The binder covers a varied surface of bacterial pantothenate synthetase: a largely hydrophobic pocket, together with helices and loops rich in charged side chains.

Target sequence: MLVCNTISEIRAFVREARSKGRSIGFVPTMGYLHEGHLELMRRAKERCDTVVISIFVNPTQFGPNEDYDRYPRDLERDARLAGQVGVDAIFNPSVEEMYPAGYCTYVDVERLTGKLCGLSRPGHFRGVCTVVTKLFNIVKPDYAFFGQKDAQQALVIKRMAADLNMDLEVITVPTVREADGLAMSSRNVYLDPEQRRAALVLSRSLEKAGEAFRAGERDASKLRQMVLDMIKAEPLANIDYVEIYSYPELEPLDQINGPALLALAVKIGQTRLIDNAILGQL

Starting minibinder, 93 residues: VFDDSNNPQDQIPNFLMYLQTDLKDDPEAYKEYEEFLSKHKEKLKKIGESDKKEAAKLFLEFMEENKDFFKKYFGKEDKSYEEIIKVLKSYIQ

Modelled complex:
Amino acid sequence: MLVCNTISEIRAFVREARSKGRSIGFVPTMGYLHEGHLELMRRAKERCDTVVISIFVNPTQFGPNEDYDRYPRDLERDARLAGQVGVDAIFNPSVEEMYPAGYCTYVDVERLTGKLCGLSRPGHFRGVCTVVTKLFNIVKPDYAFFGQKDAQQALVIKRMAADLNMDLEVITVPTVREADGLAMSSRNVYLDPEQRRAALVLSRSLEKAGEAFRAGERDASKLRQMVLDMIKAEPLANIDYVEIYSYPELEPLDQINGPALLALAVKIGQTRLIDNAILGQL
Amino acid sequence: VFDDSNNPQDQIPNFLMYLQTDLKDDPEAYKEYEEFLSKHKEKLKKIGESDKKEAAKLFLEFMEENKDFFKKYFGKEDKSYEEIIKVLKSYIQ
């Protein structure tokens, strides 16, 4: 496994792989790897001949009140974990390599970024879109892999790649789940046994909406209300939102005629959990 | 950025997930980790119910109270252990 610290080094690696007819899969990360990152890398290895990851803590996506300087960094550990799952190269640039003095170019995606989590993190998606565009132009992958758990980020990146005519496919990897269907999250450690049982209402309500959709229900309000009613029946649950949008456009719907994103956020006690499903896409 | 770990308020639970990821390929260590979490469920719940400043204080106390466990799996010179302590202290007056 090769570790590249410069754009020139990773470009040389990718050119060599392409000269041998190898496909390139790409997983961009900020490092501090956990099982969610490793799953993305496994899916990339299954689909691509060569897998590249990036490890770069992007300063431009951190707000003034966020902890950029304190973000954990351990390249030796991350390289060991990436190597164990079969990653072929790591691009680990400095901030100066990515953003030299006088850097003045940015990428924004409008409308999609003003919904869901984007309301609480101004400037975040501009930072994400900018660094991802740079990384895609540096690595030039055939496939890039993102987790479905952050559906908005994945959609923003898919929309950006389509609108800019980037010659790659953005793949969303299904959310990693525990055996009972609970979406894996670091925050699950805070749930006591009663709260852990109650948290299943998130995945179960999504399953019920999916069943109704497959049985022919197309009224977004009816599906949304079904999910609301199931979650409200759980005494430990306090709804933040339940929303259905067109997928991938994230536009309001009355009738579901194509794919739709059903996204929810629920507090179980004091722990805020999120989950989602795509209706009409298998 | 490309995962949910860049939220500053999630750094405490991400530290535990980071440790879990390191131990998953050592069955004896992983079993000890799971037993440790189970034993301390109520403290972890209290930490999760707290705001950022109080959560940081409670988790520092938790790490000190369980120093032998954390030292066993991070070692004396583990960069990640010291970095997490530094981050937690930055949230306390």

All structures and binding effects here are inferred by computation, and none has been measured.

At the start, binder Phe2 lies in the pocket. The binder's helix 1 runs past target Tyr32, His34, Arg77 and the stretch from Ser186 to Tyr190. Its helix 2 meets target Asp192, and its helix 4 meets target Arg70 and Asp74. Each mutant is compared with its parent, the best design so far.

## Mutant 1: P8V/D22R

If the binder undergoes P8V/D22R, its complex is predicted to form far less readily. In the parent's helix 1, Pro8 has no lasting target contact, while Asp22 forms salt bridges with target Arg77 and Arg80. An arginine facing these residues would plausibly be repelled. However, the mutant cannot be placed reliably on the target, and neither mutation is tested alone. The parent stays.

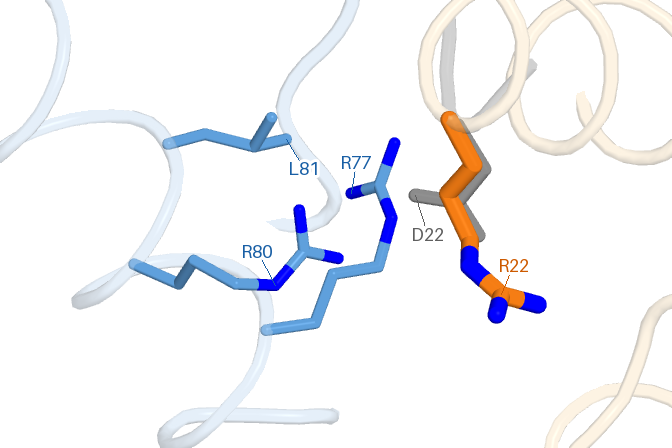
D22R laid onto the parent's pose near target Arg77, Arg80 and Leu81, with the old side chain gray, the new one orange and target residues blue. These views use one predicted model apiece and draw its polar contacts as dashes; the text follows the consensus of the predictions, so the two can differ.

## Mutant 2: K41I/E49A

The K41I/E49A variant is predicted to enhance affinity. On binder helix 2, Lys41 only grazes target Val189 and Leu191, whereas Ile41 rests against target Asp192. Ala49 keeps the glutamate's contact with target Gln270, and binder Met17 gains one with target Met184. Closer packing may help, though neither mutation can take the credit alone. Both are carried forward.

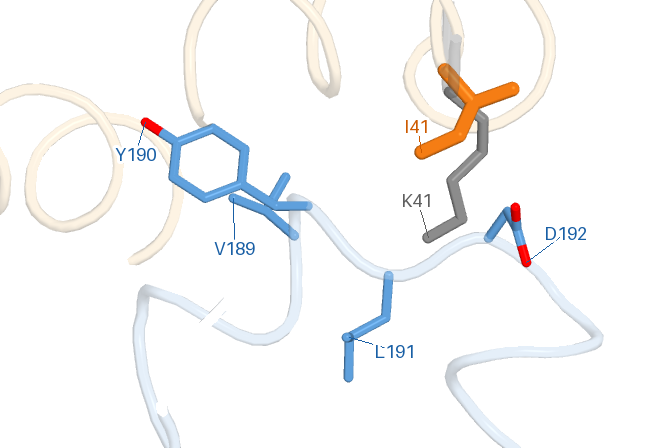
K41I beside target Val189, Tyr190, Leu191 and Asp192.

## Mutant 3: P13A

Modelled against the target, P13A gives a large gain in affinity. Alanine touches target Ser186 and Tyr190 just as proline does, and binder Asn14 gains contact with target Tyr32. So small a change in contacts hardly explains the result. A likelier cause is the backbone: proline lacks the amide hydrogen a helix uses for bonding, so alanine may steady helix 1. P13A joins the parent.

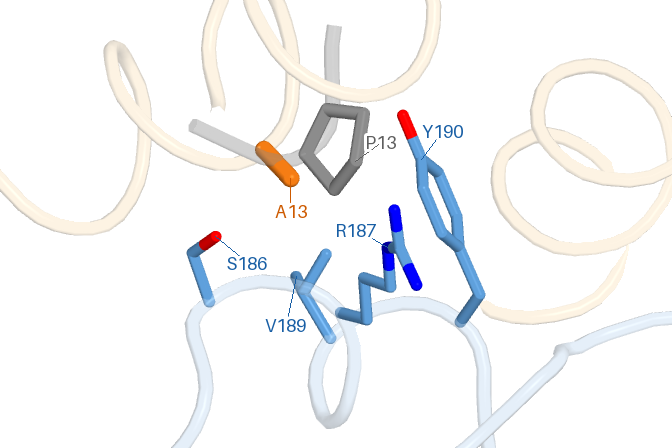
P13A beside target Ser186, Arg187, Val189 and Tyr190.

## Mutant 4: I41T/Y91Q

With I41T/Y91Q, the complex is expected to form about as readily as before. Thr41 keeps isoleucine's contact with target Asp192 but loses the one with Leu191. On binder helix 4, Gln91 lies against target Arg70 as tyrosine does, and adds a hydrogen bond to it. Both sites seem to accept a neutral polar side chain. The parent is retained.

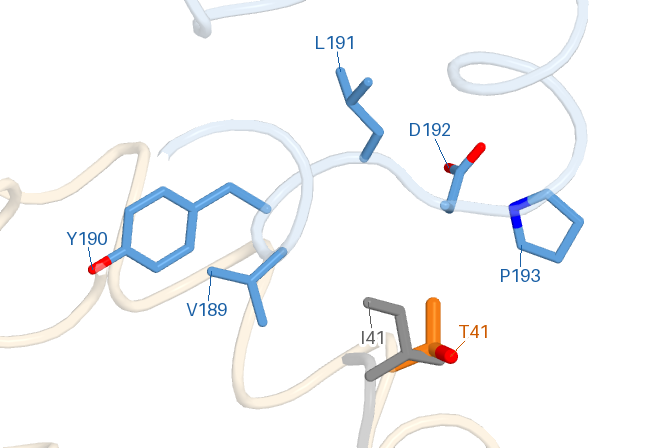
I41T alongside the target stretch from Val189 to Pro193.

## Mutant 5: F2I/L44G

The F2I/L44G variant sharply reduces predicted affinity. Binder Phe2 nestles among target Pro28, Thr29, Met30, Val128, Val132 and Gln153, of which Ile2 reaches only Val128 and Gln153. Binder position 44 hardly meets the target in either design, but glycine there could loosen helix 2. An underfilled pocket and a less stable helix may both contribute, and neither mutation is kept.

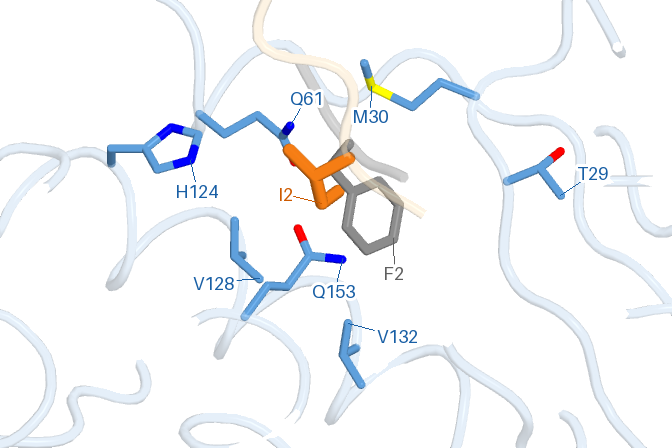
F2I among target Thr29, Met30, Val128, Val132 and Gln153.

## Mutant 6: D10E/Y91K

For D10E/Y91K, the computed result is a large loss in affinity. On binder helix 1, Glu10 preserves aspartate's salt bridge to target Arg187. Lys91 trades tyrosine's packing against target Arg70 for a salt bridge to target Asp67, and binder Gln11 loses its hydrogen bond to the Arg70 backbone. The longer acid or the new charge pair may shift the binder unfavorably, but the two effects cannot be separated. The parent stays.

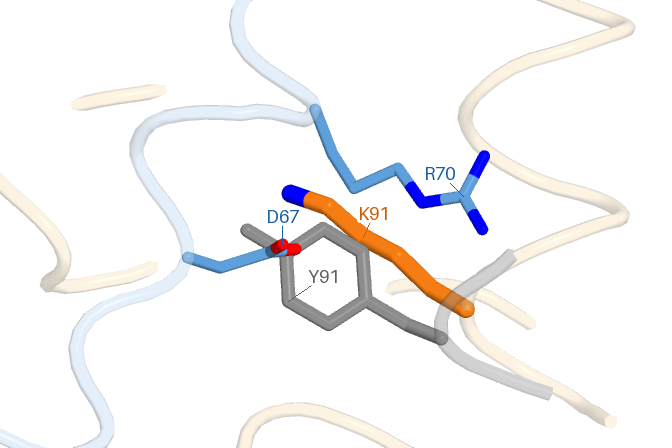
Y91K near target Asp67 and Arg70, with the parent laid onto the mutant's pose.

## Mutant 7: Y18F/I41K

If the binder takes Y18F/I41K, its complex is predicted to form about as readily. Phe18, on helix 1, keeps the ring's contacts with target Tyr32, Leu33 and Arg77. The hydroxyl's hydrogen bond to target Asp78 goes, while the binder backbone gains one to Arg77. Lys41 still touches target Asp192 and bonds to the backbone of target Val189. Neither the hydroxyl nor the isoleucine appears essential. The parent is unchanged.

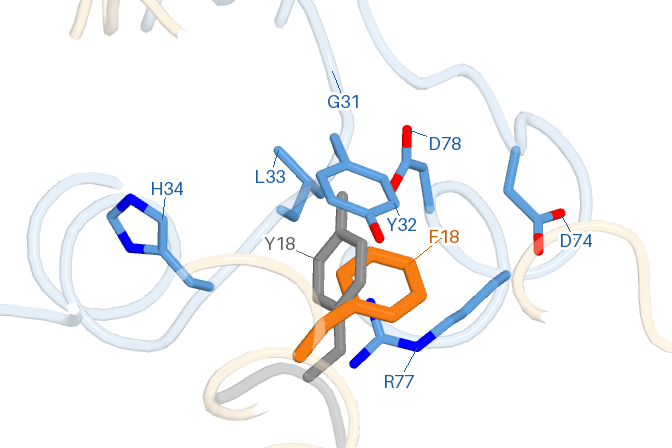
Y18F beside target Tyr32, Leu33, Arg77 and Asp78.

## Mutant 8: F2H/L16D

The F2H/L16D variant is modelled as a strongly affinity-reducing change. His2 gives up phenylalanine's pocket contacts and lies against target Asp150 instead. On binder helix 1, Asp16 still touches target Val189, but sets a charge where leucine offers hydrocarbon. Each mutation makes a hydrophobic contact residue polar, so either could be costly. Both are dropped.

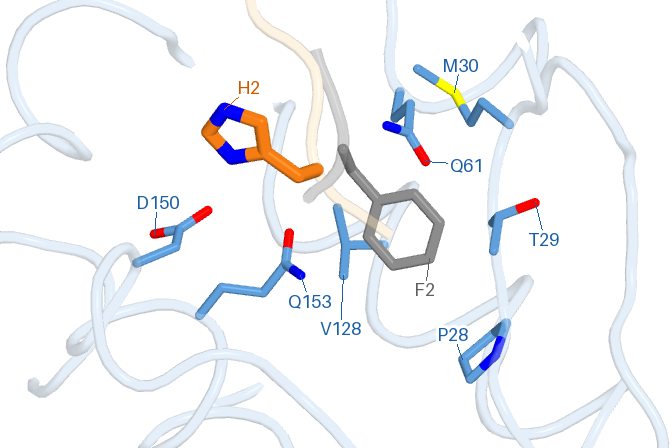
F2H with target Pro28, Met30, Val128, Asp150 and Gln153.

## Mutant 9: Y18R/Q20R

Against the target, Y18R/Q20R brings a predicted gain in affinity. Arg18 keeps tyrosine's contacts with target Tyr32 and Arg77, and replaces the hydrogen bond to target Asp78 with a salt bridge. Further along binder helix 1, Gln20 has no regular partner, whereas Arg20 pairs with target Glu178. The new bridges may outweigh the cost of bringing a positive charge near target Arg77. Both mutations pass into the parent.

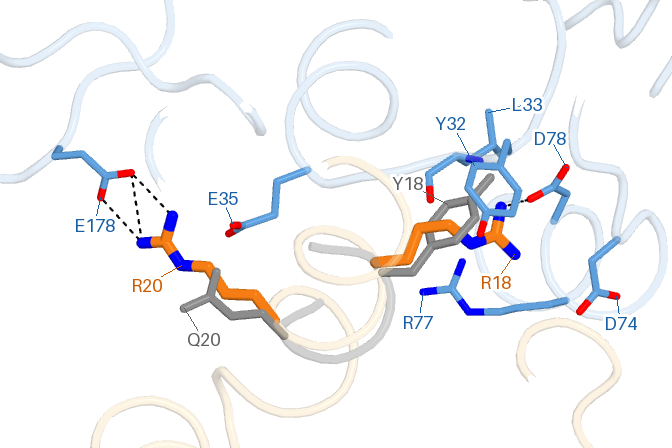
Y18R/Q20R with target Tyr32, Arg77, Asp78 and Glu178.

## Mutant 10: V1R

After V1R, the complex is expected to form about as readily as the parent's. At the binder's N terminus, Val1 makes a backbone hydrogen bond with target Pro28 and touches target His37. Arg1 instead bonds to target Gln153 and approaches the like charge of target Arg121, while binder Phe2 loses contact with target Pro28, Met30 and Val132. The contacts do not explain why this costs so little. Val1 stays.

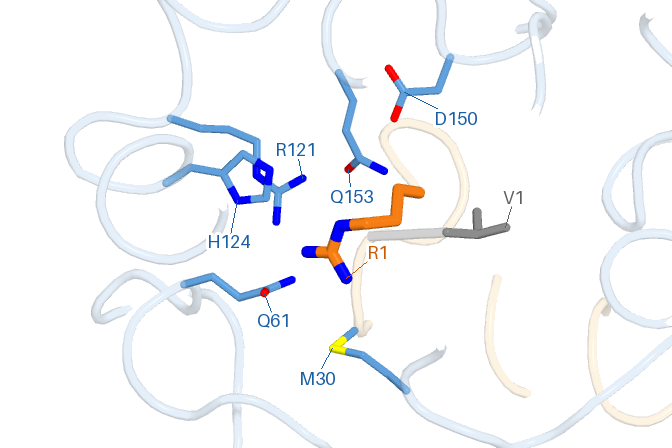
V1R near target Arg121, Asp150 and Gln153, with the parent laid onto the mutant's pose.

## Mutant 11: K79V

The K79V variant is predicted to be roughly affinity-neutral. On binder helix 4, Lys79 only brushes target Asp74 and Glu76, while valine settles against Asp74. A small hydrophobic group probably gains little beside an acid. The mutation is not kept.

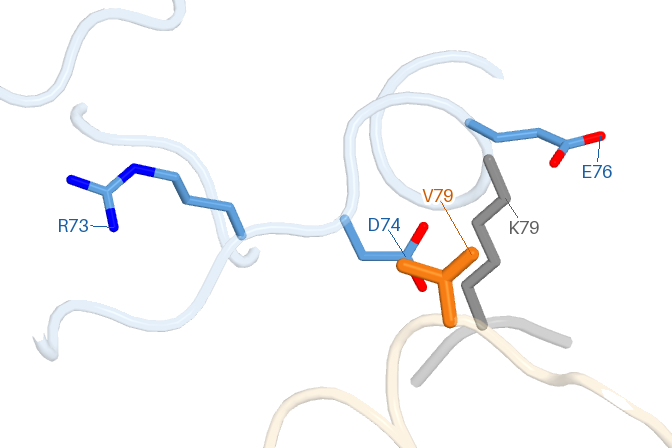
K79V beside target Arg73, Asp74 and Glu76.

## Mutant 12: K79Q

Modelled against the target, K79Q shows essentially no change in affinity. Glutamine also turns lysine's glancing contact into packing against target Asp74, while binder Val1 and Phe2 lose touch with target His37 and Phe146, respectively. Together with K79V, this suggests that the lysine's charge contributes little despite the nearby acids. The parent stands.

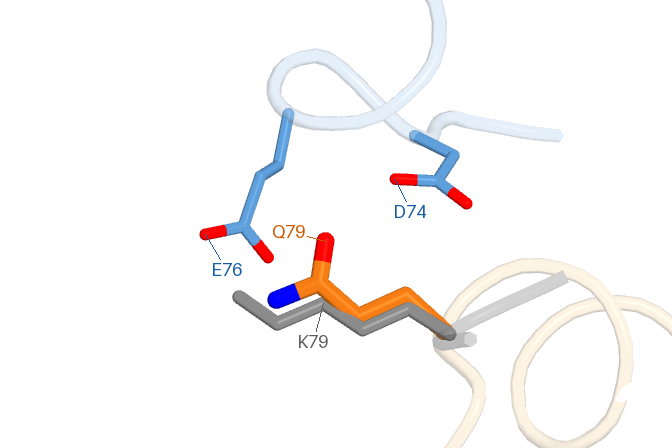
K79Q beside target Asp74 and Glu76.

## Mutant 13: E83L/Y91N

If helix 4 carries E83L/Y91N, the complex is predicted to form about as readily. Binder Glu83 rests on target Pro72 and bonds to the backbone of target Arg73, whereas Leu83 merely skims that loop. Asn91 likewise retains little of tyrosine's contact with target Arg70. These contacts therefore seem dispensable. Neither mutation is adopted.

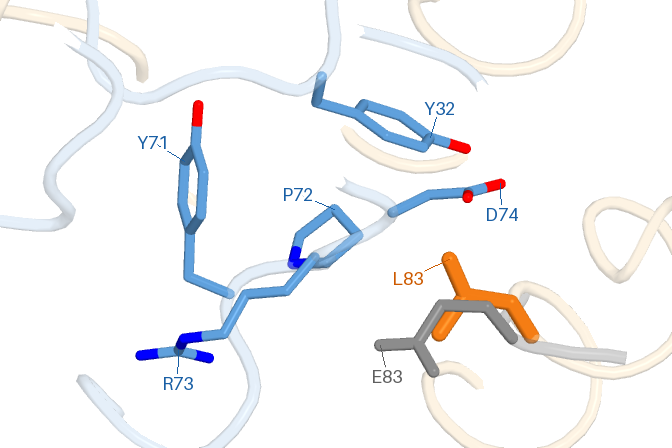
E83L near target Tyr32 and the loop from Tyr71 to Asp74.

## Mutant 14: R20I

The R20I variant is computed to reduce affinity. Binder Arg20 forms a salt bridge with target Glu178, while isoleucine finds no stable partner. Because this mutation comes alone, it supports the inference that the bridge is useful. Arg20 is retained.

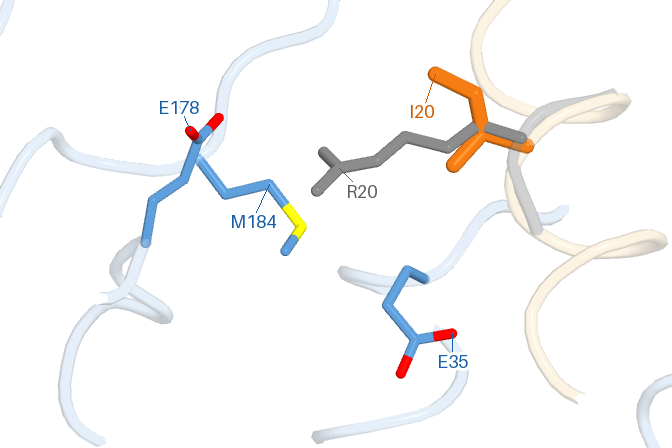
R20I near target Glu35, Glu178 and Met184.

## What the target wants

The best design overall is mutant 9, which carries P13A/Y18R/Q20R/K41I/E49A relative to the start. It is predicted to bind far better than the starting binder, and its interface is modelled with confidence.

Final sequence: VFDDSNNPQDQIANFLMRLRTDLKDDPEAYKEYEEFLSKHIEKLKKIGASDKKEAAKLFLEFMEENKDFFKKYFGKEDKSYEEIIKVLKSYIQ

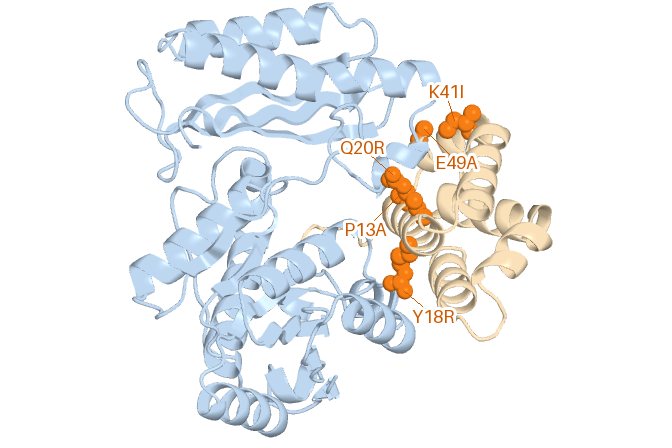
The whole final complex, with the target pale blue, the binder pale orange and side chains that differ from the start as orange spheres.

The predictions favor a large hydrophobic ring at binder position 2, in the pocket around target Val128 and Val132. Along binder helix 1, they favor alanine over proline at 13, the clearest single improvement, and arginine at 20 facing target Glu178. Position 18 accepts an aromatic ring or arginine, either of which can lie against target Tyr32 and Arg77.

On the less direct evidence of paired mutations, they also favor keeping binder Asp10 and Asp22 opposite target Arg187 and Arg77, and binder Leu16 against target Val189. Binder positions 41, 79 and 83 appear permissive, as does 91 for the neutral side chains tried.

The changes to avoid are those found in the large predicted losses, although none is isolated: a smaller or polar residue at 2, a charge at 16, a positive residue at 22, glycine within helix 2, and the combination D10E/Y91K.